# Substitutions in a minibinder against an Acetobacteraceae peptidase C39 family protein

The target was a peptidase C39 family protein from Acetobacteraceae, or possibly one domain of it.

Target sequence: MLPPPANDRRLRRPEDFAGERGGHAPWCGPTAVATAAGLDYASACALLAQVAPDRYPPGREVVTAWWRDLLGALGLAGIPAEPRPVEGRKTLTRAVRDGLPAGWWLARVTGHFCLLEVARGGARVFDNRLHGEALSPSAHGRRRVTHLARVPTPPGAE

Starting binder sequence: SNERTFDEFERLLERLRREGTPAESEAAWIALLFAREERDAGEPPSDVIEAFAYHTGETEASGERPELAATMRRVLGRLERILRAN

Predicted structure:
Amino acid sequence: MLPPPANDRRLRRPEDFAGERGGHAPWCGPTAVATAAGLDYASACALLAQVAPDRYPPGREVVTAWWRDLLGALGLAGIPAEPRPVEGRKTLTRAVRDGLPAGWWLARVTGHFCLLEVARGGARVFDNRLHGEALSPSAHGRRRVTHLARVPTPPGAE
Amino acid sequence: SNERTFDEFERLLERLRREGTPAESEAAWIALLFAREERDAGEPPSDVIEAFAYHTGETEASGERPELAATMRRVLGRLERILRAN
Repeated sequence: MLPPPANDRRLRRPEDFAGERGGHAPWCGPTAVATAAGLDYASACALLAQVAPDRYPPGREVVTAWWRDLLGALGLAGIPAEPRPVEGRKTLTRAVRDGLPAGWWLARVTGHFCLLEVARGGARVFDNRLHGEALSPSAHGRRRVTHLARVPTPPGAE
Repeated sequence: SNERTFDEFERLLERLRREGTPAESEAAWIALLFAREERDAGEPPSDVIEAFAYHTGETEASGERPELAATMRRVLGRLERILRAN
């Protein structure tokens, strides 16, 4: 059985994860898993280690992750992810504007992971530093998106 | 060729991972994750450079691991030289 979410009924914030890490900034991969699944940070790291122990061995900090390992970790947490192909080499903003359906998405931009809440032709960005900032050039909008997957509404989001 | 570039990336990074200083080993571990992911996905080696450069920048900006950040920057430079040479 997965541990309960780290906080009551609200979407997990970067400072929540930092608090779990003794004040150290969280990394994007475990943050994405923990947020999407409503888990504490250590549990997200443990799921990644379970999916690919050779890539996330004990004693090493999980700084990044493979896309498929994030999907695997979410699967272990009972969170279905529905990949959508990314056509061409487009920015995250362009992908949203090209008609990404409303809802929640796990996104990989080059070197980084974030969650998107897509609505009304725009999106809000959630990652290890951002918490609902509008998609824009300063919030990964000009970064090339490589992977997208639709995910359920994260625990605590409305 | 892309295959030759990836082979050279992995050769350098595996050597650093096994035989380098602790900072070199950790930096190489991170870079290997990107190199192998991009190779498996059929992406060009330049995507490894972009991904590792982003994480290098994040590590620098955090200020928490200055030796690791400096080492990542040096490893990034070596990967860039390999890319240019091929």

All structures and outcomes here were predicted computationally, and none was tested by experiment.

## L33H, Y54V and E64L

The first variant combined L to H at position 33, Y to V at position 54 and E to L at position 64, and scored below the starting design, which remained the reference. In helix 2, the binder lost packing against target R55 and T64. In helix 3 it lost a hydrogen bond to target H112, and in the following loop those to target H24 and A25. Any of these losses could have contributed.

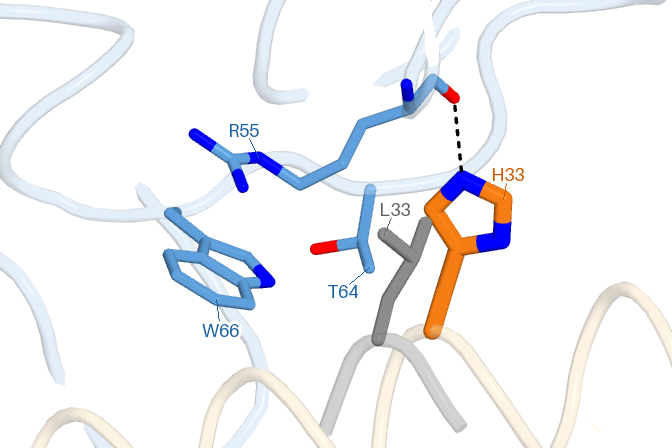
L to H at position 33 near target R55, T64 and W66, with the old side chain gray, the new one orange and target residues blue. In every panel, a dashed line is a polar contact in that particular model; the discussion ignores those that don't recur across predictions.

## D40E and A61R

D to E at position 40 with A to R at position 61 was computed to be favorable, and both were carried forward. Binder E40 kept the salt bridge to target R68, while position 61 had no steady target contact before or after. The contacts did not explain the gain.

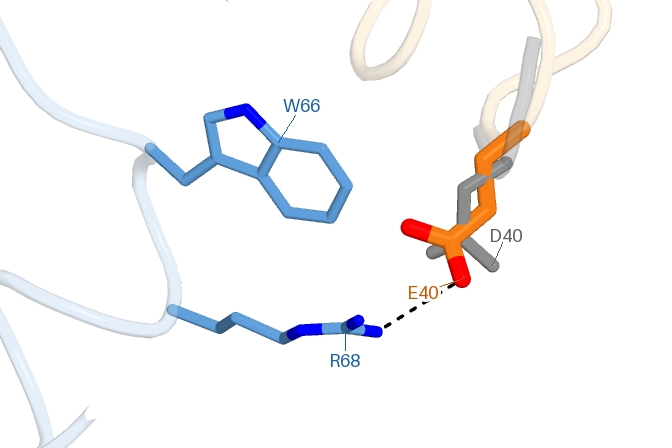
D to E at position 40, with target W66 and R68.

## H55Y

Predicted affinity was lower with H to Y at position 55. The larger ring extended from helix 3 to target W27 and T64 but gave up histidine's hydrogen bond to the target G111 backbone. The added packing apparently did not compensate.

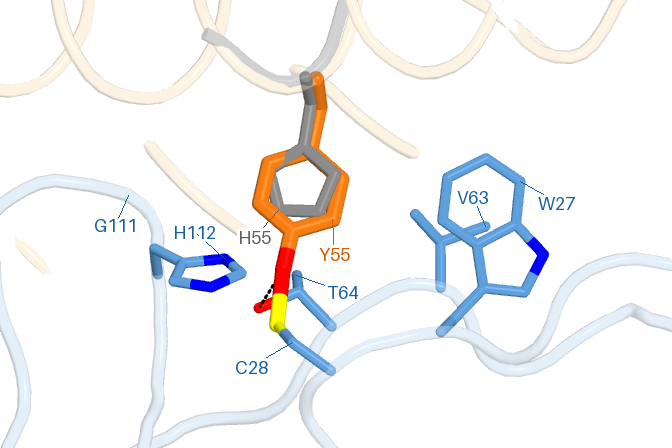
H to Y at position 55, with target W27, V63, T64 and G111.

## E37D, T59V and E64R

A variant with E to D at position 37, T to V at position 59 and E to R at position 64 scored far below the reference. Binder D37 still paired with target R108 but, probably being too short, lost the hydrogen bond to the target W67 backbone. Binder V59 packed against target W27, while binder R64 lost the bond to the target A25 backbone. The individual costs could not be separated.

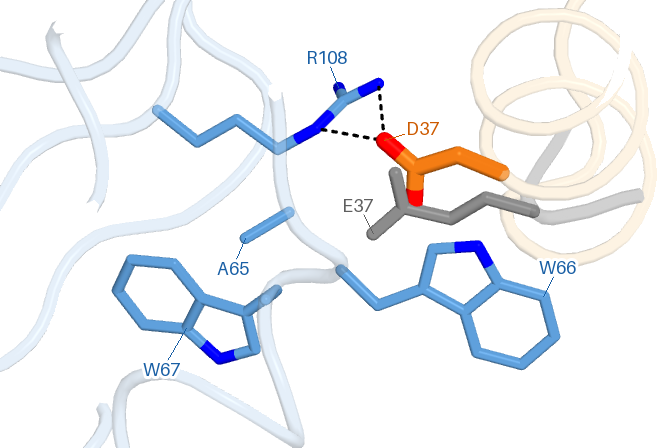
E to D at position 37, with target W66, W67 and R108.

## E37W and E43Y

E to W at position 37 with E to Y at position 43 was predicted to be strongly deleterious. Binder E37 had formed a salt bridge with target R108, and the binder's loop residue E43 with target R89 and R144. Both aromatics packed against target H147, seemingly a poor exchange for charge pairing on this basic surface.

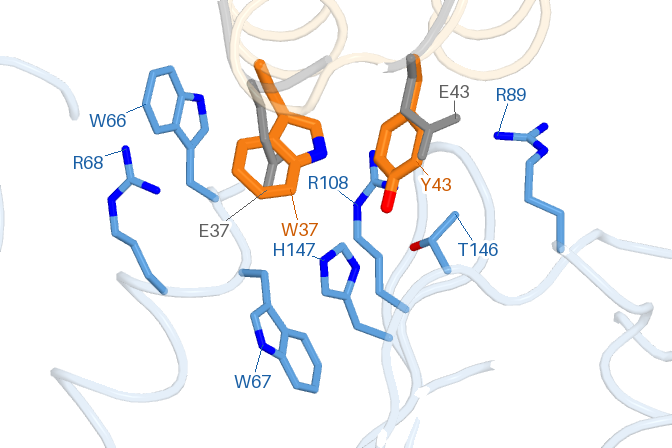
E to W at position 37 and E to Y at position 43, with target W67, R89, R108 and H147.

## Y54H

Y to H at position 54 was computed to be unfavorable. Histidine formed hydrogen bonds with target H112 and R143 but no longer reached H140, and binder H55 lost its bond to target G111. A broad ring may have mattered more here than extra polar contacts.

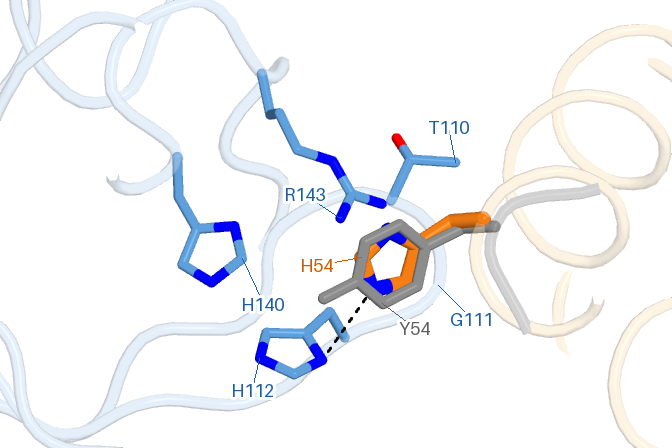
Y to H at position 54, with target H112, H140 and R143.

## W29A, D47N and Y54E

Predicted affinity was much lower with W to A at position 29, D to N at position 47 and Y to E at position 54. Alanine removed most of the packing against target R55, P57 and R60, and neutral asparagine lost the salt bridges to target R89 and R144. Binder E54 paired with target R143 but lacked the ring that had covered H112 and H140.

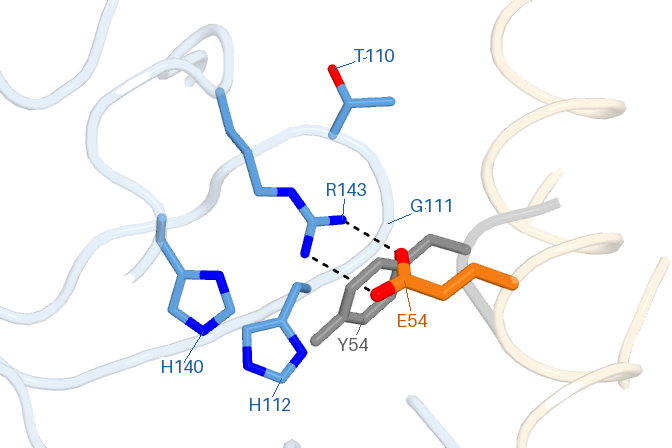
Y to E at position 54, with target H112, H140 and R143.

## A41F

A to F at position 41 was predicted to be beneficial and became part of the reference. Alanine had made no steady target contact, whereas phenylalanine reached from helix 2 to target R108 and H147. Flat arginine and histidine groups suit an aromatic partner, and this added packing probably explained the gain.

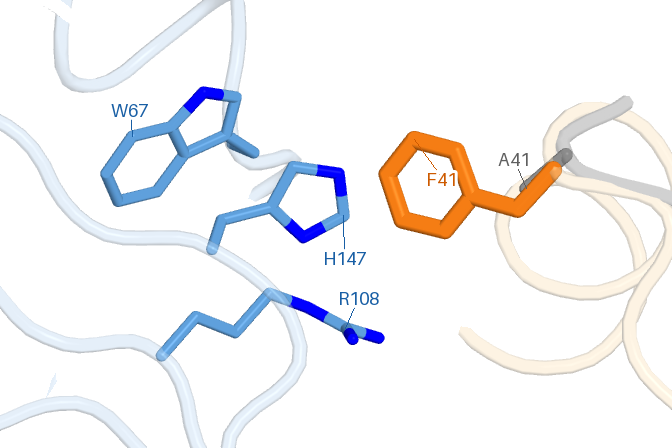
A to F at position 41, with target W67, R108 and H147.

## H55Y alongside F41

With binder F41 in place, H to Y at position 55 scored far below the reference. Tyrosine packed widely and bonded to the backbone of target V63 instead of G111. Binder S25 and W29 lost hydrogen bonds to target R60 and R55, respectively, suggesting that fitting the ring disturbed helix 2.

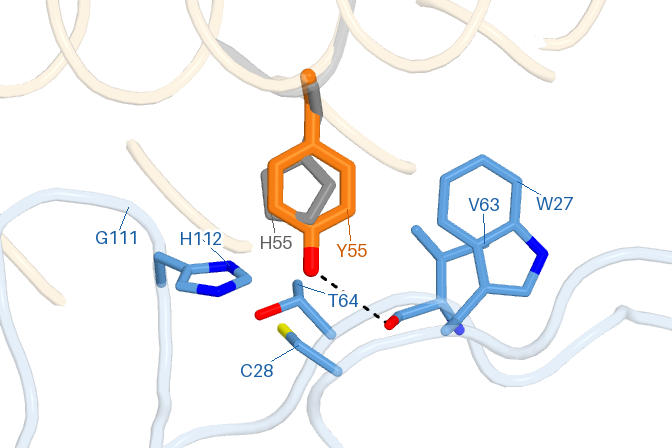
H to Y at position 55, with target W27, C28, V63 and G111.

## E43L and A51S

E to L at position 43 with A to S at position 51 was computed to be unfavorable. Serine, in helix 3, gained hydrogen bonds to the target backbone at T110 and G111. These may have been outweighed by leucine's loss of the salt bridges to target R89 and R144, or by binder F41 losing its packing against target R108.

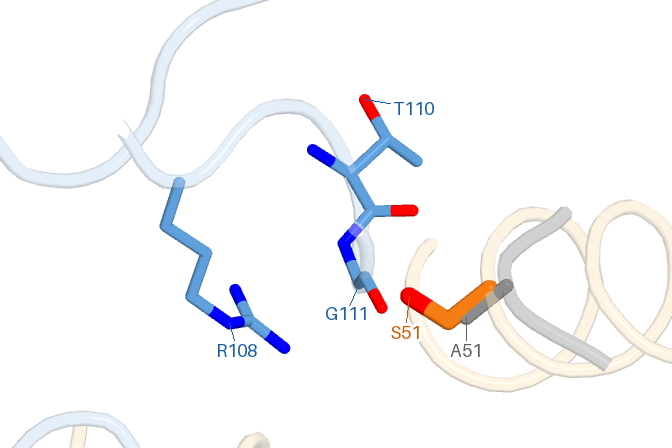
A to S at position 51, with target R108, T110 and G111.

## S46A and Y54F

S to A at position 46 with Y to F at position 54 was predicted to be neutral and was not kept. Binder position 46 had no stable contact either way, and phenylalanine preserved the packing against target H112, H140 and R143. The tyrosine hydroxyl therefore appeared dispensable.

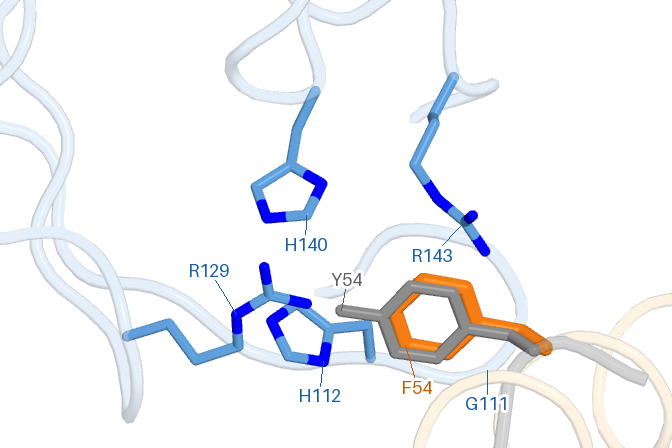
Y to F at position 54, with target H112, H140 and R143.

## E37Y

E to Y at position 37 gave much lower predicted affinity. Tyrosine packed against target W66, W67, R108 and H147 and bonded to H147, but lost the R108 salt bridge and the W67 backbone bond. Read alongside the aspartate and tryptophan variants, this lone substitution suggested that the site needed both glutamate's charge and its reach.

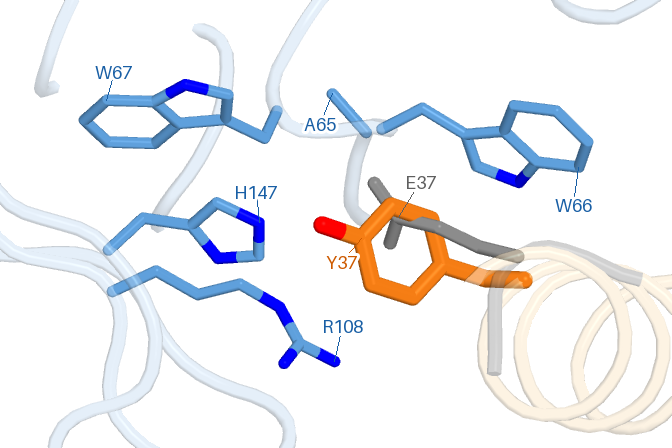
E to Y at position 37, with target W66, W67, R108 and H147.

## F34D, E43P and E50G

Together, F to D at position 34, E to P at position 43 and E to G at position 50 were computed to be highly unfavorable. The binder shifted on the target, packing against target T64, T110 and G111 dwindled, and the salt bridges of binder E43 disappeared. Charge at a packing site and glycine within a helix were also plausible liabilities.

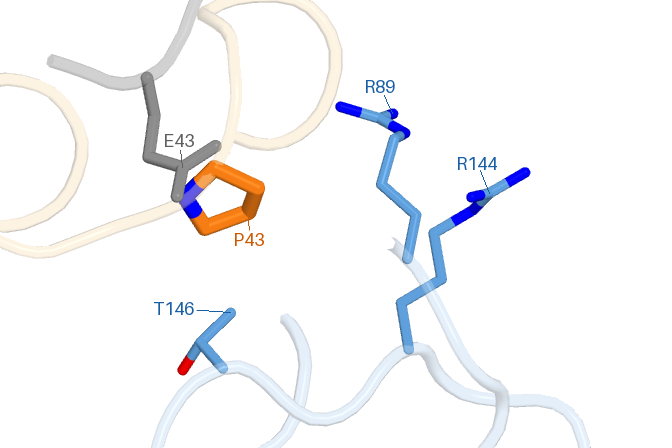
E to P at position 43, with target R89, R144 and T146.

## H55N and E58K

H to N at position 55 with E to K at position 58 scored about level with the reference, which was retained. Asparagine reproduced histidine's contact with target V63 and its bond to the G111 backbone. Lysine traded a salt bridge with target R129 for packing against W27 and a hydrogen bond to H112, perhaps an even exchange.

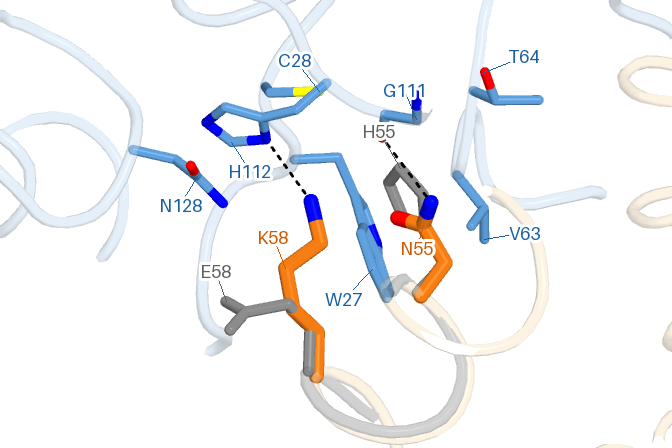
H to N at position 55 and E to K at position 58, with target W27, V63, G111 and H112.

## A51Q and R65Y

A to Q at position 51 with R to Y at position 65 was predicted to be strongly deleterious. Glutamine bonded to target R108 while binder F41 lost its packing there, possibly through crowding. In the binder's loop, tyrosine lay against target W27 at the expense of the salt bridge to target E61.

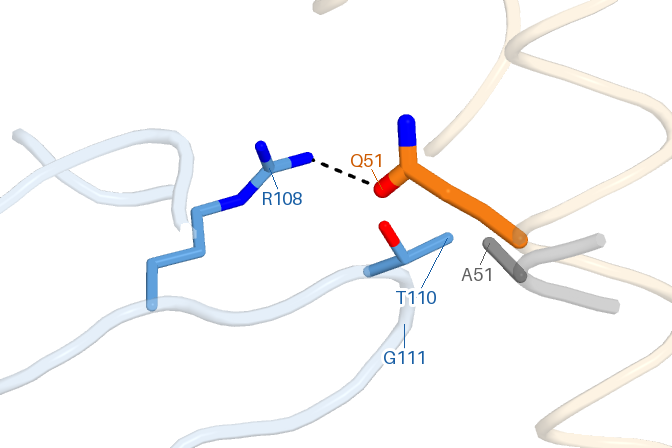
A to Q at position 51, with target R108, T110 and G111.

## L33W and F34H

Predicted affinity was far lower after L to W at position 33 and F to H at position 34. Tryptophan touched more of the target but lost the backbone hydrogen bond to target W66, and histidine gave up most of the packing against target T64 and G111. Excess bulk, added polarity or both may have been responsible.

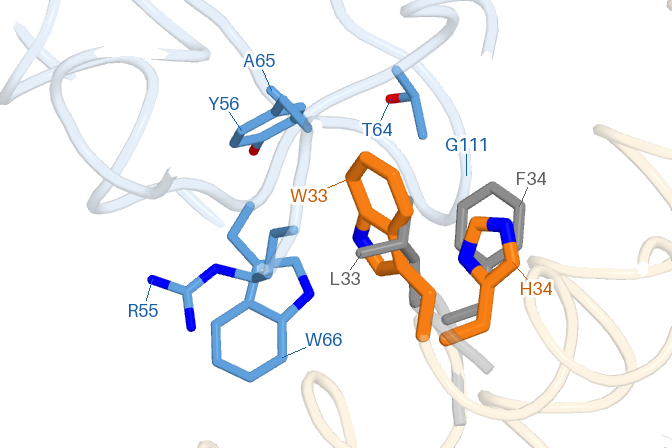
L to W at position 33 and F to H at position 34, with target R55, T64, W66 and G111.

## W29F, F34I and H55Y

A variant with W to F at position 29, F to I at position 34 and H to Y at position 55 scored above the reference and replaced it. Binder F29 still covered target R55, P57 and R60, and binder I34 kept contact with target T64 but not G111. Binder Y55 packed against target W27, C28, V63, T64 and G111, with hydrogen bonds to T64 and the G111 backbone.

On its own, this tyrosine had been computed to be unfavorable and had lacked the G111 bond. The smaller residue at position 34 may have made room for it, although no variant isolated that pairing.

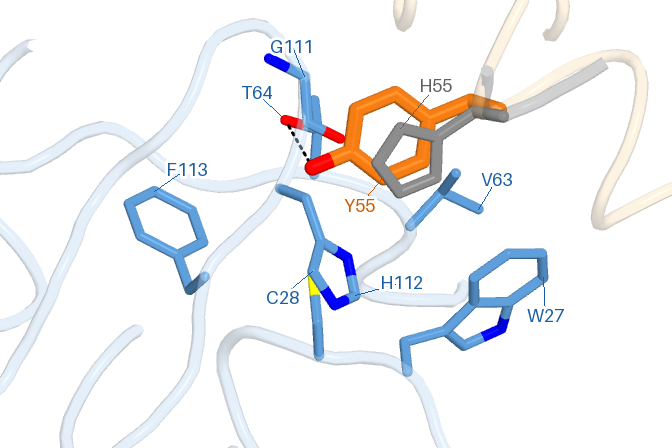
H to Y at position 55, with target W27, C28, V63, T64 and G111.

## I30Y

I to Y at position 30 was predicted to be neutral and was not adopted. Tyrosine kept contact with target V63 and also reached target R60 and E61, but binder R65 lost its salt bridge to that glutamate. The effects may have cancelled.

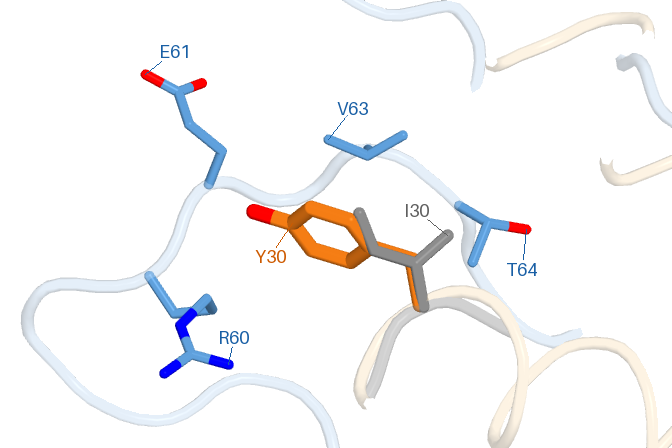
I to Y at position 30, with target R60, E61 and V63.

## The final design and what the predictions favored

The best design was the variant with substitutions at positions 29, 34 and 55, which also carried E40, F41 and R61. It scored far above the start, and its interface was predicted with confidence.

Final binder sequence: SNERTFDEFERLLERLRREGTPAESEAAFIALLIAREEREFGEPPSDVIEAFAYYTGETERSGERPELAATMRRVLGRLERILRAN

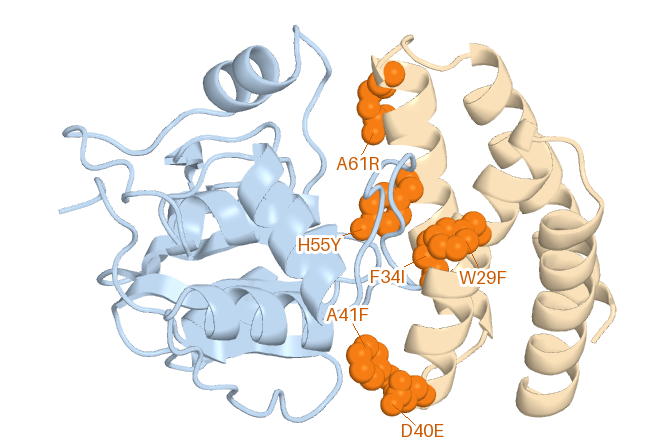
The final complex, with the target pale blue, the binder pale orange and side chains that differ from the start as orange spheres.

The predictions favored acidic binder residues facing the target's arginines. The clearest case was E37, which engaged both target R108 and the W67 backbone. Binder E38, E40, E43 and D47 extended this pairing across target R108, R68, R89 and R144.

For packing, they favored binder aromatics at position 41 against target R108 and H147, at 29 against target R55, P57 and R60, and at 54, where Y or F covered target H112 and R143. Hydrophobic residues at 33 and 34 met target T64, and a small alanine at 51 met target T110. Position 55 fared best when bonded to the target G111 backbone, through H, N or, in the company of F29 and I34, Y. In the binder's loop, E64 held target H24 and A25, and R65 paired with target E61.

The predictions argued against replacing E37, putting histidine at 54 or introducing Y55 alone. Less directly, because these came in combinations, they disfavored removing the acid at 43 and placing polar residues at 34. Extra contact generally did not pay when it displaced a salt bridge or a hydrogen bond to the target backbone.